# Mutating a nanobody against the carrier domain of gramicidin S synthase 1

Our target is the carrier domain of gramicidin S synthase 1, from Brevibacillus brevis.

Target sequence: APRNEIEETLVTIWQDVLGIEKIGIKDNFYALGGDSIKAIQVAARLHSYQLKLETKDLLKYPTIDQLVHYIKDSK

Starting nanobody, numbered sequentially along the chain: QVQLQESGGGLVQAGGSLRLSCTASGRTDSILLMGWFRQAPGKEREFVATVYWDNGFTDYADSVKGRFTISRDNAKNTVYLQMNSLKPEDTAVYYCAAFTIIRGRYSNAEVYWGQGTQVTVSS

Predicted complex (target, then binder):
């Protein structure tokens, strides 16, 4: 379950991009069917929130839990 | 709704350079970012580089970082890929992509593709 506003936003983005209704914050993006195109779509959605994400970041931090931590640290 | 036309591909020896161009037409006001993907025979299409239309932020695949440079000219609705220090491994069909926002309730980015341009790097 999401635990903050960034987590909620990422859950929604992943649901939309991956076409999956149930997304856990410890689910691996690529195990759920993610790929480089979908990673860019995630990054593009985050860009509209003034949050920068490179495709390599999602490879390093492929769960919402990990990615939220990274985004908060990167400012 | 967005049409993309690539140009600039060709045959080049290893160590050489090429510059690819991609011009967007149609509903270009919806473009969020543009970029390049490539597909070698027998392989899946892979990410190469992107640039955001609003602020110029760029992203690159590790395999091309330092050798390739993506840039944009918003006035011409054109993105460029300068490819230096080319290797035989860079041989592929290069596809331009445009990621747009679909109007509506928190719409997803929609992806439009060009027809591709062949880059062949001989040893």
């Amino acid at each position: 379950a999401p635990r903050n506003e960034i987590e909620e936003t990422l859950v929604t983005i992943w649901q939309d991009v991956l076409g999956i209704e149930k997304i856990g914050i410890k689910d691996n993006f690529y195990a759920l069917g993610g790929d480089s195109i979908k990673a860019i779509q995630v990054a593009a959605r985050l860009h509209s929130y003034q949050l920068k994400l490179e495709t390599k970041d999602l490879l390093k931090y492929p769960t919402i839990d990990q990615l939220v931590h990274y985004i908060k640290d990167s400012k | 709704q967005v049409q993309l036309q690539e140009s600039g591909g060709g045959l080049v020896q290893a160590g050489g350079s090429l510059r690819l161009s991609c011009t967007a037409s149609g509903r270009t006001d919806s473009i969020l970012l543009m970029g390049w993907f490539r597909q070698a025979p027998g392989k899946e299409r892979e990410f190469v580089a992107t640039v955001y239309w609003d602020n110029g932020f760029t992203d690159y695949a590790d395999s091309v970082k330092g050798r390739f440079t993506i840039s944009r000219d918003n006035a011409k609705n054109t993105v460029y890929l300068q490819m230096n220090s080319l290797k035989p491994e860079d041989t592929a069909v290069y596809y331009c992509a445009a990621f747009t926002i679909i109007r509506g309730r928190y719409s997803n980015a929609e992806v439009y593709w060009g027809q591709g341009t062949q880059v062949t790097v001989s040893s």

Every structure and every effect on binding here is a computer prediction, and none has been measured.

## Step 1: L33W

We begin in CDR1 with L33W, which is expected to hurt binding badly. The nanobody's leucine only grazes target I40 and A44, and with tryptophan in its place the complex can no longer be modelled with confidence. That leaves us no new contacts to inspect, though the large ring may simply not fit against this helix. We keep the leucine.

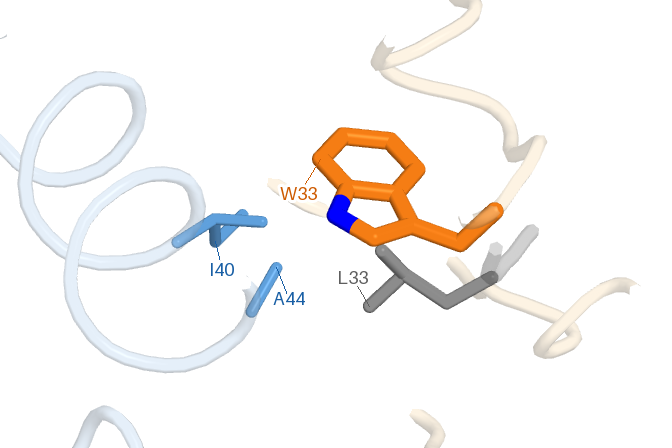
L33W beside target I40 and A44, with the old side chain in gray, the new one in orange and target residues in blue. Only one of the repeated predictions is pictured each time, with dashes for its possible hydrogen bonds; a bond that most other predictions lack is treated as absent in the text.

## Step 2: A109D

Next comes A109D in CDR3, and predicted binding is improved. The alanine makes a backbone hydrogen bond to target Q41. The aspartate instead rests against Q41 and forms a salt bridge with target R45, while nanobody F99 picks up contact with target I37. Giving that positive arginine a negative partner is the likely benefit. This design becomes the parent sequence, the one on which we try the next mutation.

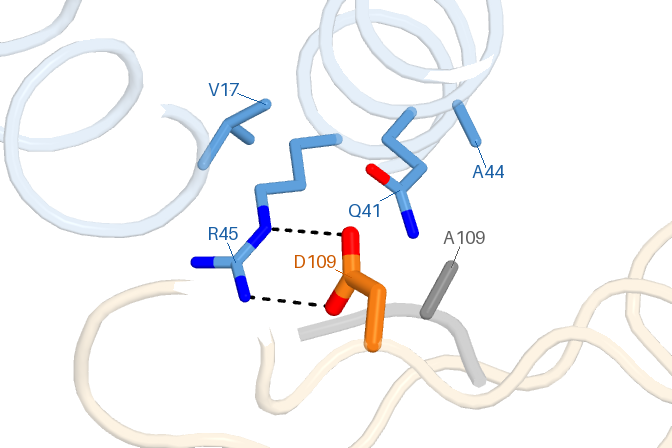
A109D with target V17, Q41, A44 and R45.

## Step 3: N55D

N55D, in CDR2, is expected to enhance affinity. The asparagine merely brushes target H47, whereas the aspartate hydrogen-bonds to it and forms a salt bridge with target K52. Some neighboring contacts loosen, and nanobody Y106 gains one with target I20. Notice that the two side chains have almost the same shape, which points to the charge as the useful change. D55 joins D109 in the parent sequence.

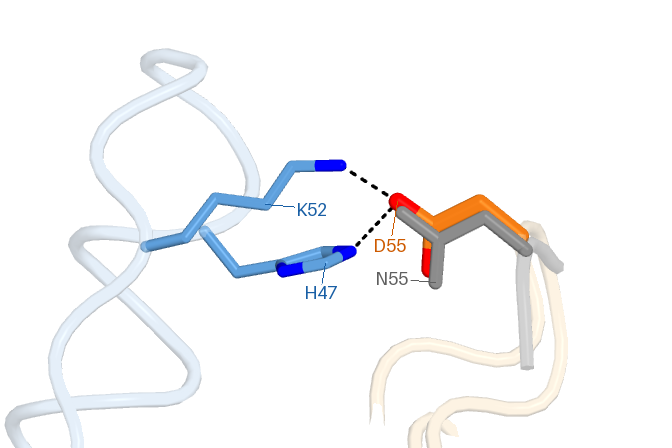
N55D with target H47 and K52.

## Step 4: F57L, D59N and G104L

Now we combine F57L and D59N in CDR2 with G104L in CDR3, and predicted binding is sharply reduced. Nanobody position 57 trades its contact with target K52 for one with H47. The leucine at 104 finds no lasting partner, where glycine lightly touched target D16 and R45.

Nanobody D59 sits close to target E54, a like charge, so you might expect asparagine to bring relief. But D59 also hydrogen-bonds to both the backbone and the side chain of target T55, and N59 does neither. That loss could matter, although we cannot divide the blame among these mutations. None is kept.

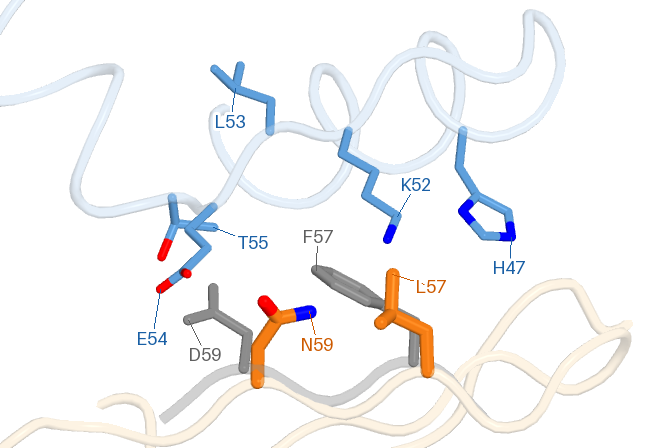
F57L and D59N with target H47, K52, L53, E54 and T55.

## Step 5: I102A

With I102A in CDR3, predicted binding is essentially unchanged. The isoleucine lies against target R45, and the shorter alanine hardly reaches it. So this hydrophobic contact seems to contribute little, perhaps because a long, flexible arginine is a poor surface to lean on. The parent sequence stays as it is.

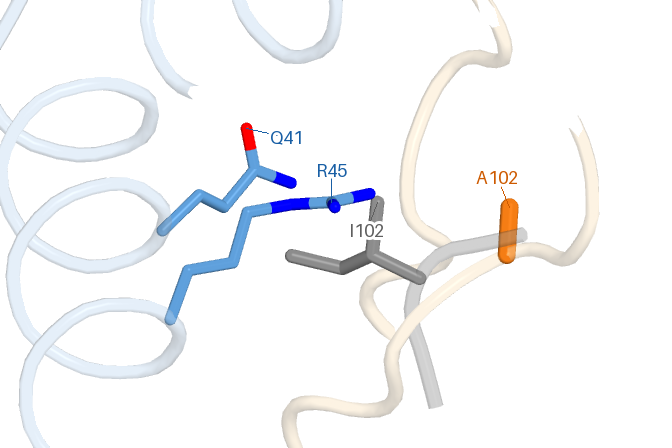
I102A with target Q41 and R45.

## Step 6: L33Q, D54R and D59E

L33Q in CDR1, together with D54R and D59E in CDR2, is expected to reduce affinity greatly. In the parent sequence, nanobody L33 now sits against target I40, and the polar glutamine only skims it. Arginine at 54 gives up the aspartate's hydrogen bond to target H47. Meanwhile nanobody F57 shifts from target K52 to H47, and F99 loses target I37.

The glutamate at 59 keeps the hydrogen bonds to target T55, so preserving those is evidently not enough. We cannot single out a cause, and we discard the whole set.

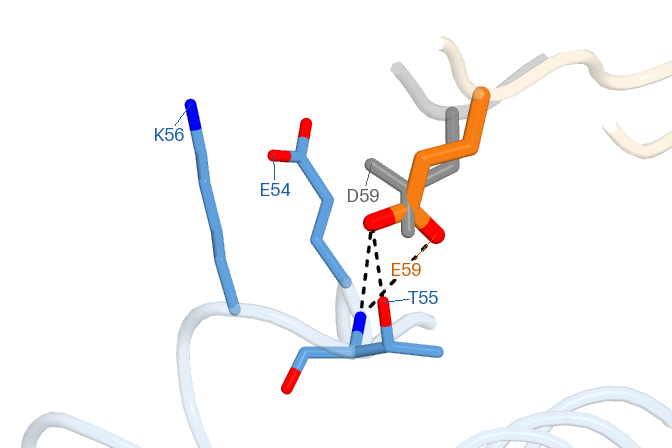
D59E with target E54, T55 and K56.

## Step 7: Y106G

Y106G removes an entire aromatic side chain from CDR3, yet predicted binding stays about the same. The tyrosine covers target G19 and I20, while glycine just approaches target D16. Nanobody R105 also loses a hydrogen bond to target Q15. We can infer that this patch is peripheral to the interface. With nothing gained, the tyrosine remains.

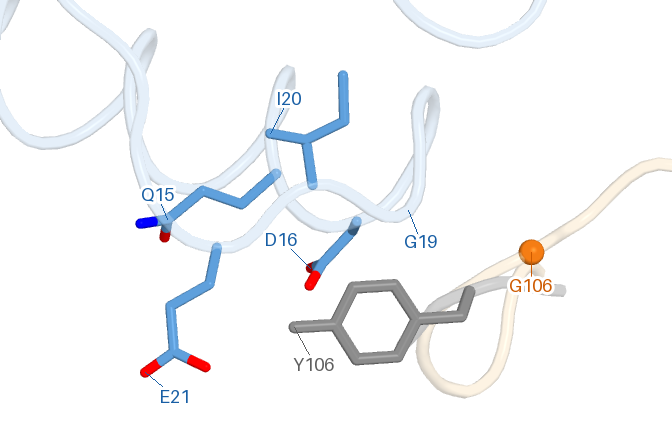
Y106G with target Q15, D16, G19, I20 and E21.

## Step 8: F57K

Back in CDR2, F57K is expected to hurt binding severely. Both side chains lie along target K52, but the lysine brings a positive charge up to another positive charge, where phenylalanine offers a flat, neutral face. Nanobody D55 also loses its hydrogen bond to target H47, and Y106 leaves target I20. Repulsion and the loss of the ring are both plausible reasons. We hold on to F57.

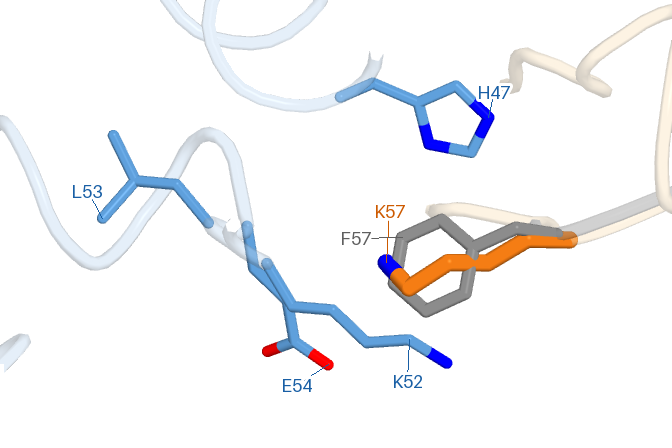
F57K with target H47, K52, L53 and E54.

## Step 9: Y52F

Y52F, also in CDR2, makes no real difference to predicted binding. The tyrosine hydrogen-bonds to the backbone of target A43 and A44, and its ring nestles against A44 and H47. Phenylalanine keeps the ring contacts without those bonds, while nanobody T50 and F57 gain contact with target I40 and E54, respectively. The hydroxyl therefore looks dispensable, or at least easy to compensate for. The parent sequence retains Y52.

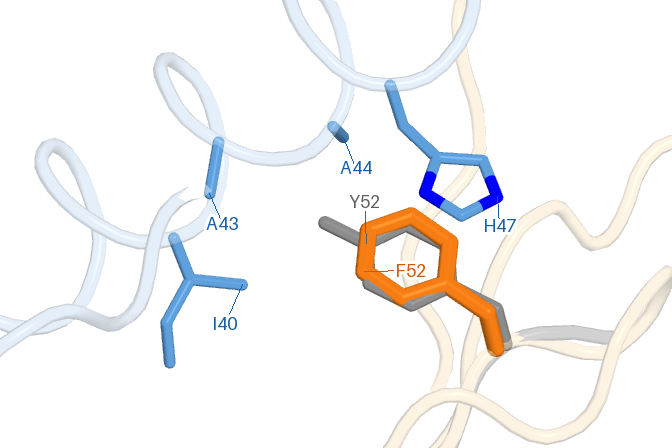
Y52F with target I40, A43, A44 and H47.

## Step 10: L32D, W53L and I102A

Here we have a mutation in each loop, L32D in CDR1, W53L in CDR2 and I102A in CDR3, and together they are expected to help. Nanobody position 32 loses its faint touch on target A44, position 53 has no persistent contact before or after, and alanine at 102 again draws back from target R45. Elsewhere, nanobody I101 settles against target A44, while R105 and Y106 let go of target Q15 and I20.

These contacts do not clearly explain the gain. I102A was neutral alone, and the other mutations have no separate test, so the credit belongs to the combination. All three enter the parent sequence.

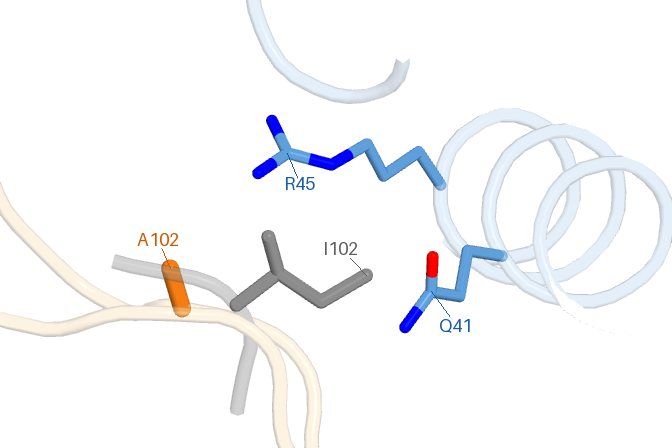
I102A with target Q41 and R45.

## Step 11: D55W

When we try D55W in CDR2, predicted binding is reduced. Tryptophan lies against target H47 and K52, but it replaces neither the hydrogen bond to the first nor the salt bridge to the second. New contacts from nanobody I101 and R105 do not make up the difference. Aspartate has now outdone both asparagine and tryptophan here, which suggests that this site rewards negative charge. D55 stays.

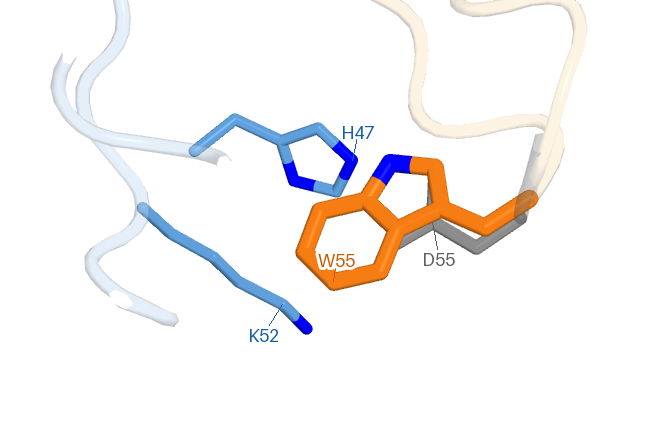
D55W with target H47 and K52.

## Step 12: D54M

One position along, D54M leaves predicted binding about where it was. The methionine loses the hydrogen bond to target H47 and makes no stable contact of its own. However, nanobody D55 and F57 close in on that histidine and may compensate. Farther away, nanobody F99 slips off target I37. We do not carry the mutation forward.

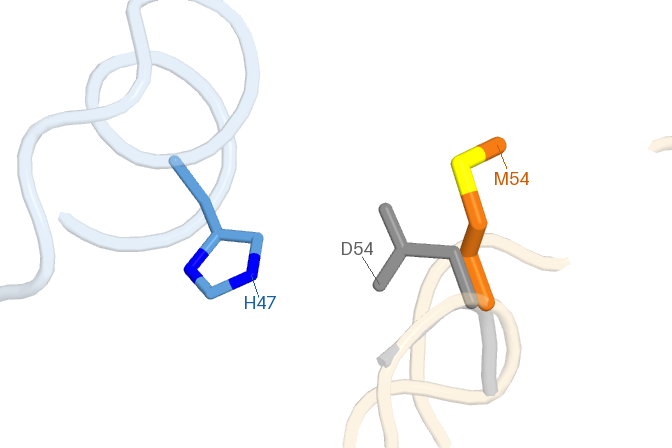
D54M with target H47.

## Step 13: D54E

D54E is likewise expected to have little effect on affinity. Glutamate keeps the charge, but the longer side chain fails to hold the hydrogen bond to target H47, and nanobody F57 again moves against the histidine. Taken with the methionine, this suggests that the bond from D54 is optional, and that losing it is unlikely by itself to explain step 6. The parent sequence is unchanged.

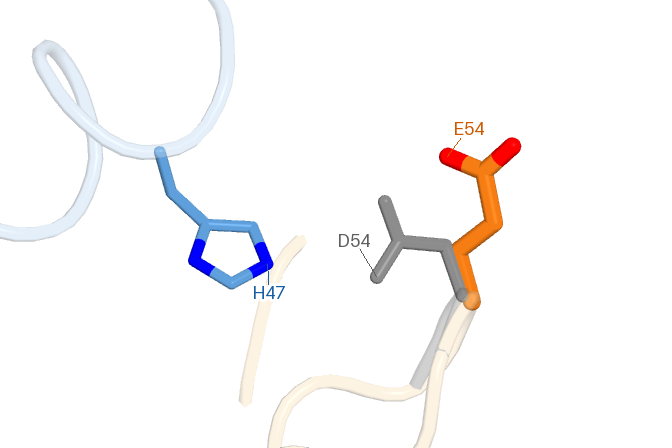
D54E with target H47.

## Step 14: L33I

We return to CDR1 for L33I, and predicted binding holds steady. Leucine contacts target I40, whereas isoleucine leans toward A44. Nanobody I101 also takes over from F99 at target Q41. Compared with tryptophan, the result suggests that a medium-sized aliphatic side chain suits this spot, whichever way it branches. We continue with leucine.

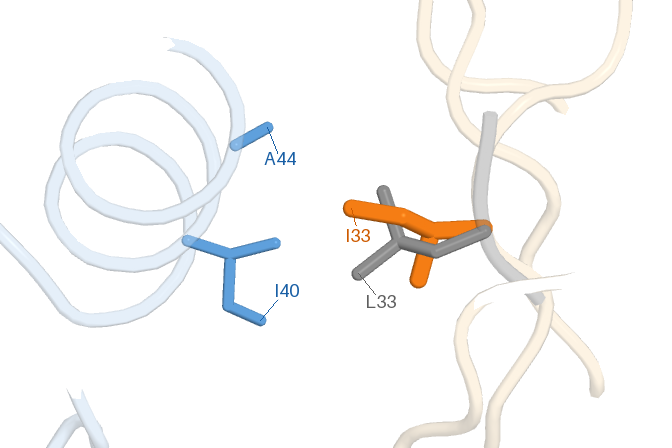
L33I with target I40 and A44.

## Step 15: V111M

V111M in CDR3 is expected neither to help nor to hurt. Valine sits at the fringe of target I37 and Q41, and the longer methionine makes firm contact with I37. Nanobody R105 gains contacts too, including a salt bridge with target D16. But nanobody F99 loses both I37 and Q41, so the gains and losses may cancel. V111 remains in the parent sequence.

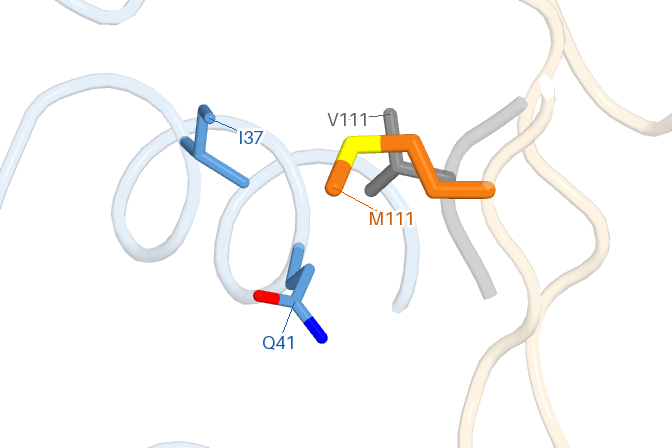
V111M with target I37 and Q41.

## Step 16: L33Y, T58Q and D59H

For L33Y in CDR1 with T58Q and D59H in CDR2, predicted binding drops steeply. The tyrosine spans target I40 and A44, and the glutamine loses threonine's slight contact with target E54. The histidine stays beside E54 but gives up the hydrogen bonds to target T55.

Nanobody Y52 and D54 lose their hydrogen bonds as well, despite new polar contacts from D62 and A102. A bulky ring at 33 may displace CDR2, or the loss at target T55 may dominate, and we cannot tell which. We drop these mutations.

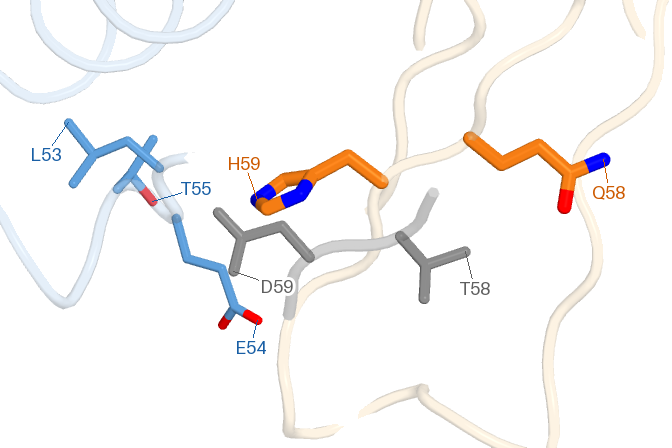
D59H and T58Q with target L53, E54 and T55.

## Step 17: F99H

F99H, in CDR3, is expected to reduce affinity. The phenylalanine fits against target I37, I40 and Q41, while the smaller, more polar histidine only glances off Q41 and A44. Nanobody R105 gains a hydrogen bond to target Q15 and a salt bridge with D16, but these apparently cannot replace a hydrophobic ring over the isoleucines. We keep F99.

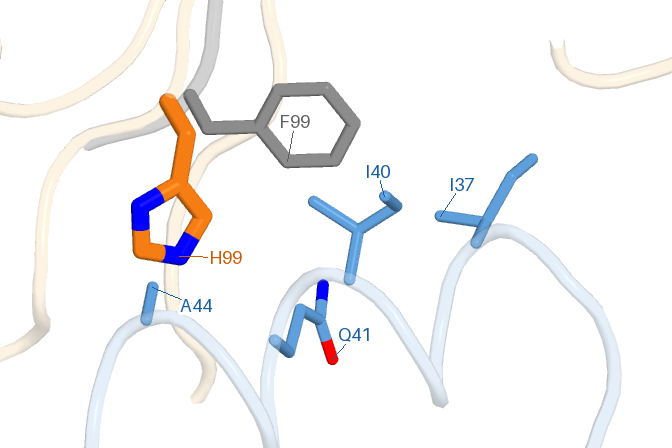
F99H with target I37, I40, Q41 and A44.

## The resulting design

Our best design is the one from step 10, carrying L32D, W53L, N55D, I102A and A109D. Its interface is modelled with confidence, and its predicted binding is greatly improved over the starting nanobody.

Final sequence: QVQLQESGGGLVQAGGSLRLSCTASGRTDSIDLMGWFRQAPGKEREFVATVYLDDGFTDYADSVKGRFTISRDNAKNTVYLQMNSLKPEDTAVYYCAAFTIARGRYSNDEVYWGQGTQVTVSS

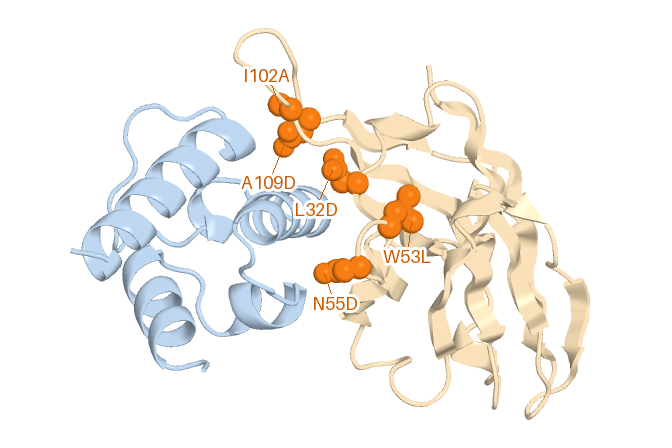
The whole final complex, with the target in pale blue, the nanobody in pale orange and side chains that differ from the start as orange spheres.

## What this target wants from a binder

The predictions favor hydrophobic cover for the target helix bearing I37, I40 and A44. Nanobody F99 supplies part of it, alongside I101 and the framework residues F37, F47 and W113, which were never varied. Nanobody position 33 does best with leucine or isoleucine, and position 52 accepts tyrosine or phenylalanine against target A44 and H47.

Around that patch, the predictions favor negative charge facing the target's basic residues: nanobody D109 for target R45, and D55 for target K52 and H47. Nanobody F57 supplies a neutral ring beside that same lysine. D59, bonded to target T55, is prudent to retain despite the nearby target E54, although its replacements fared poorly only in combination with other mutations.

The predictions argue against tryptophan at nanobody position 33 or 55, lysine at 57 and histidine at 99. They leave more freedom at 54, 102, 106 and 111, where single mutations shift contacts with little change in expected binding.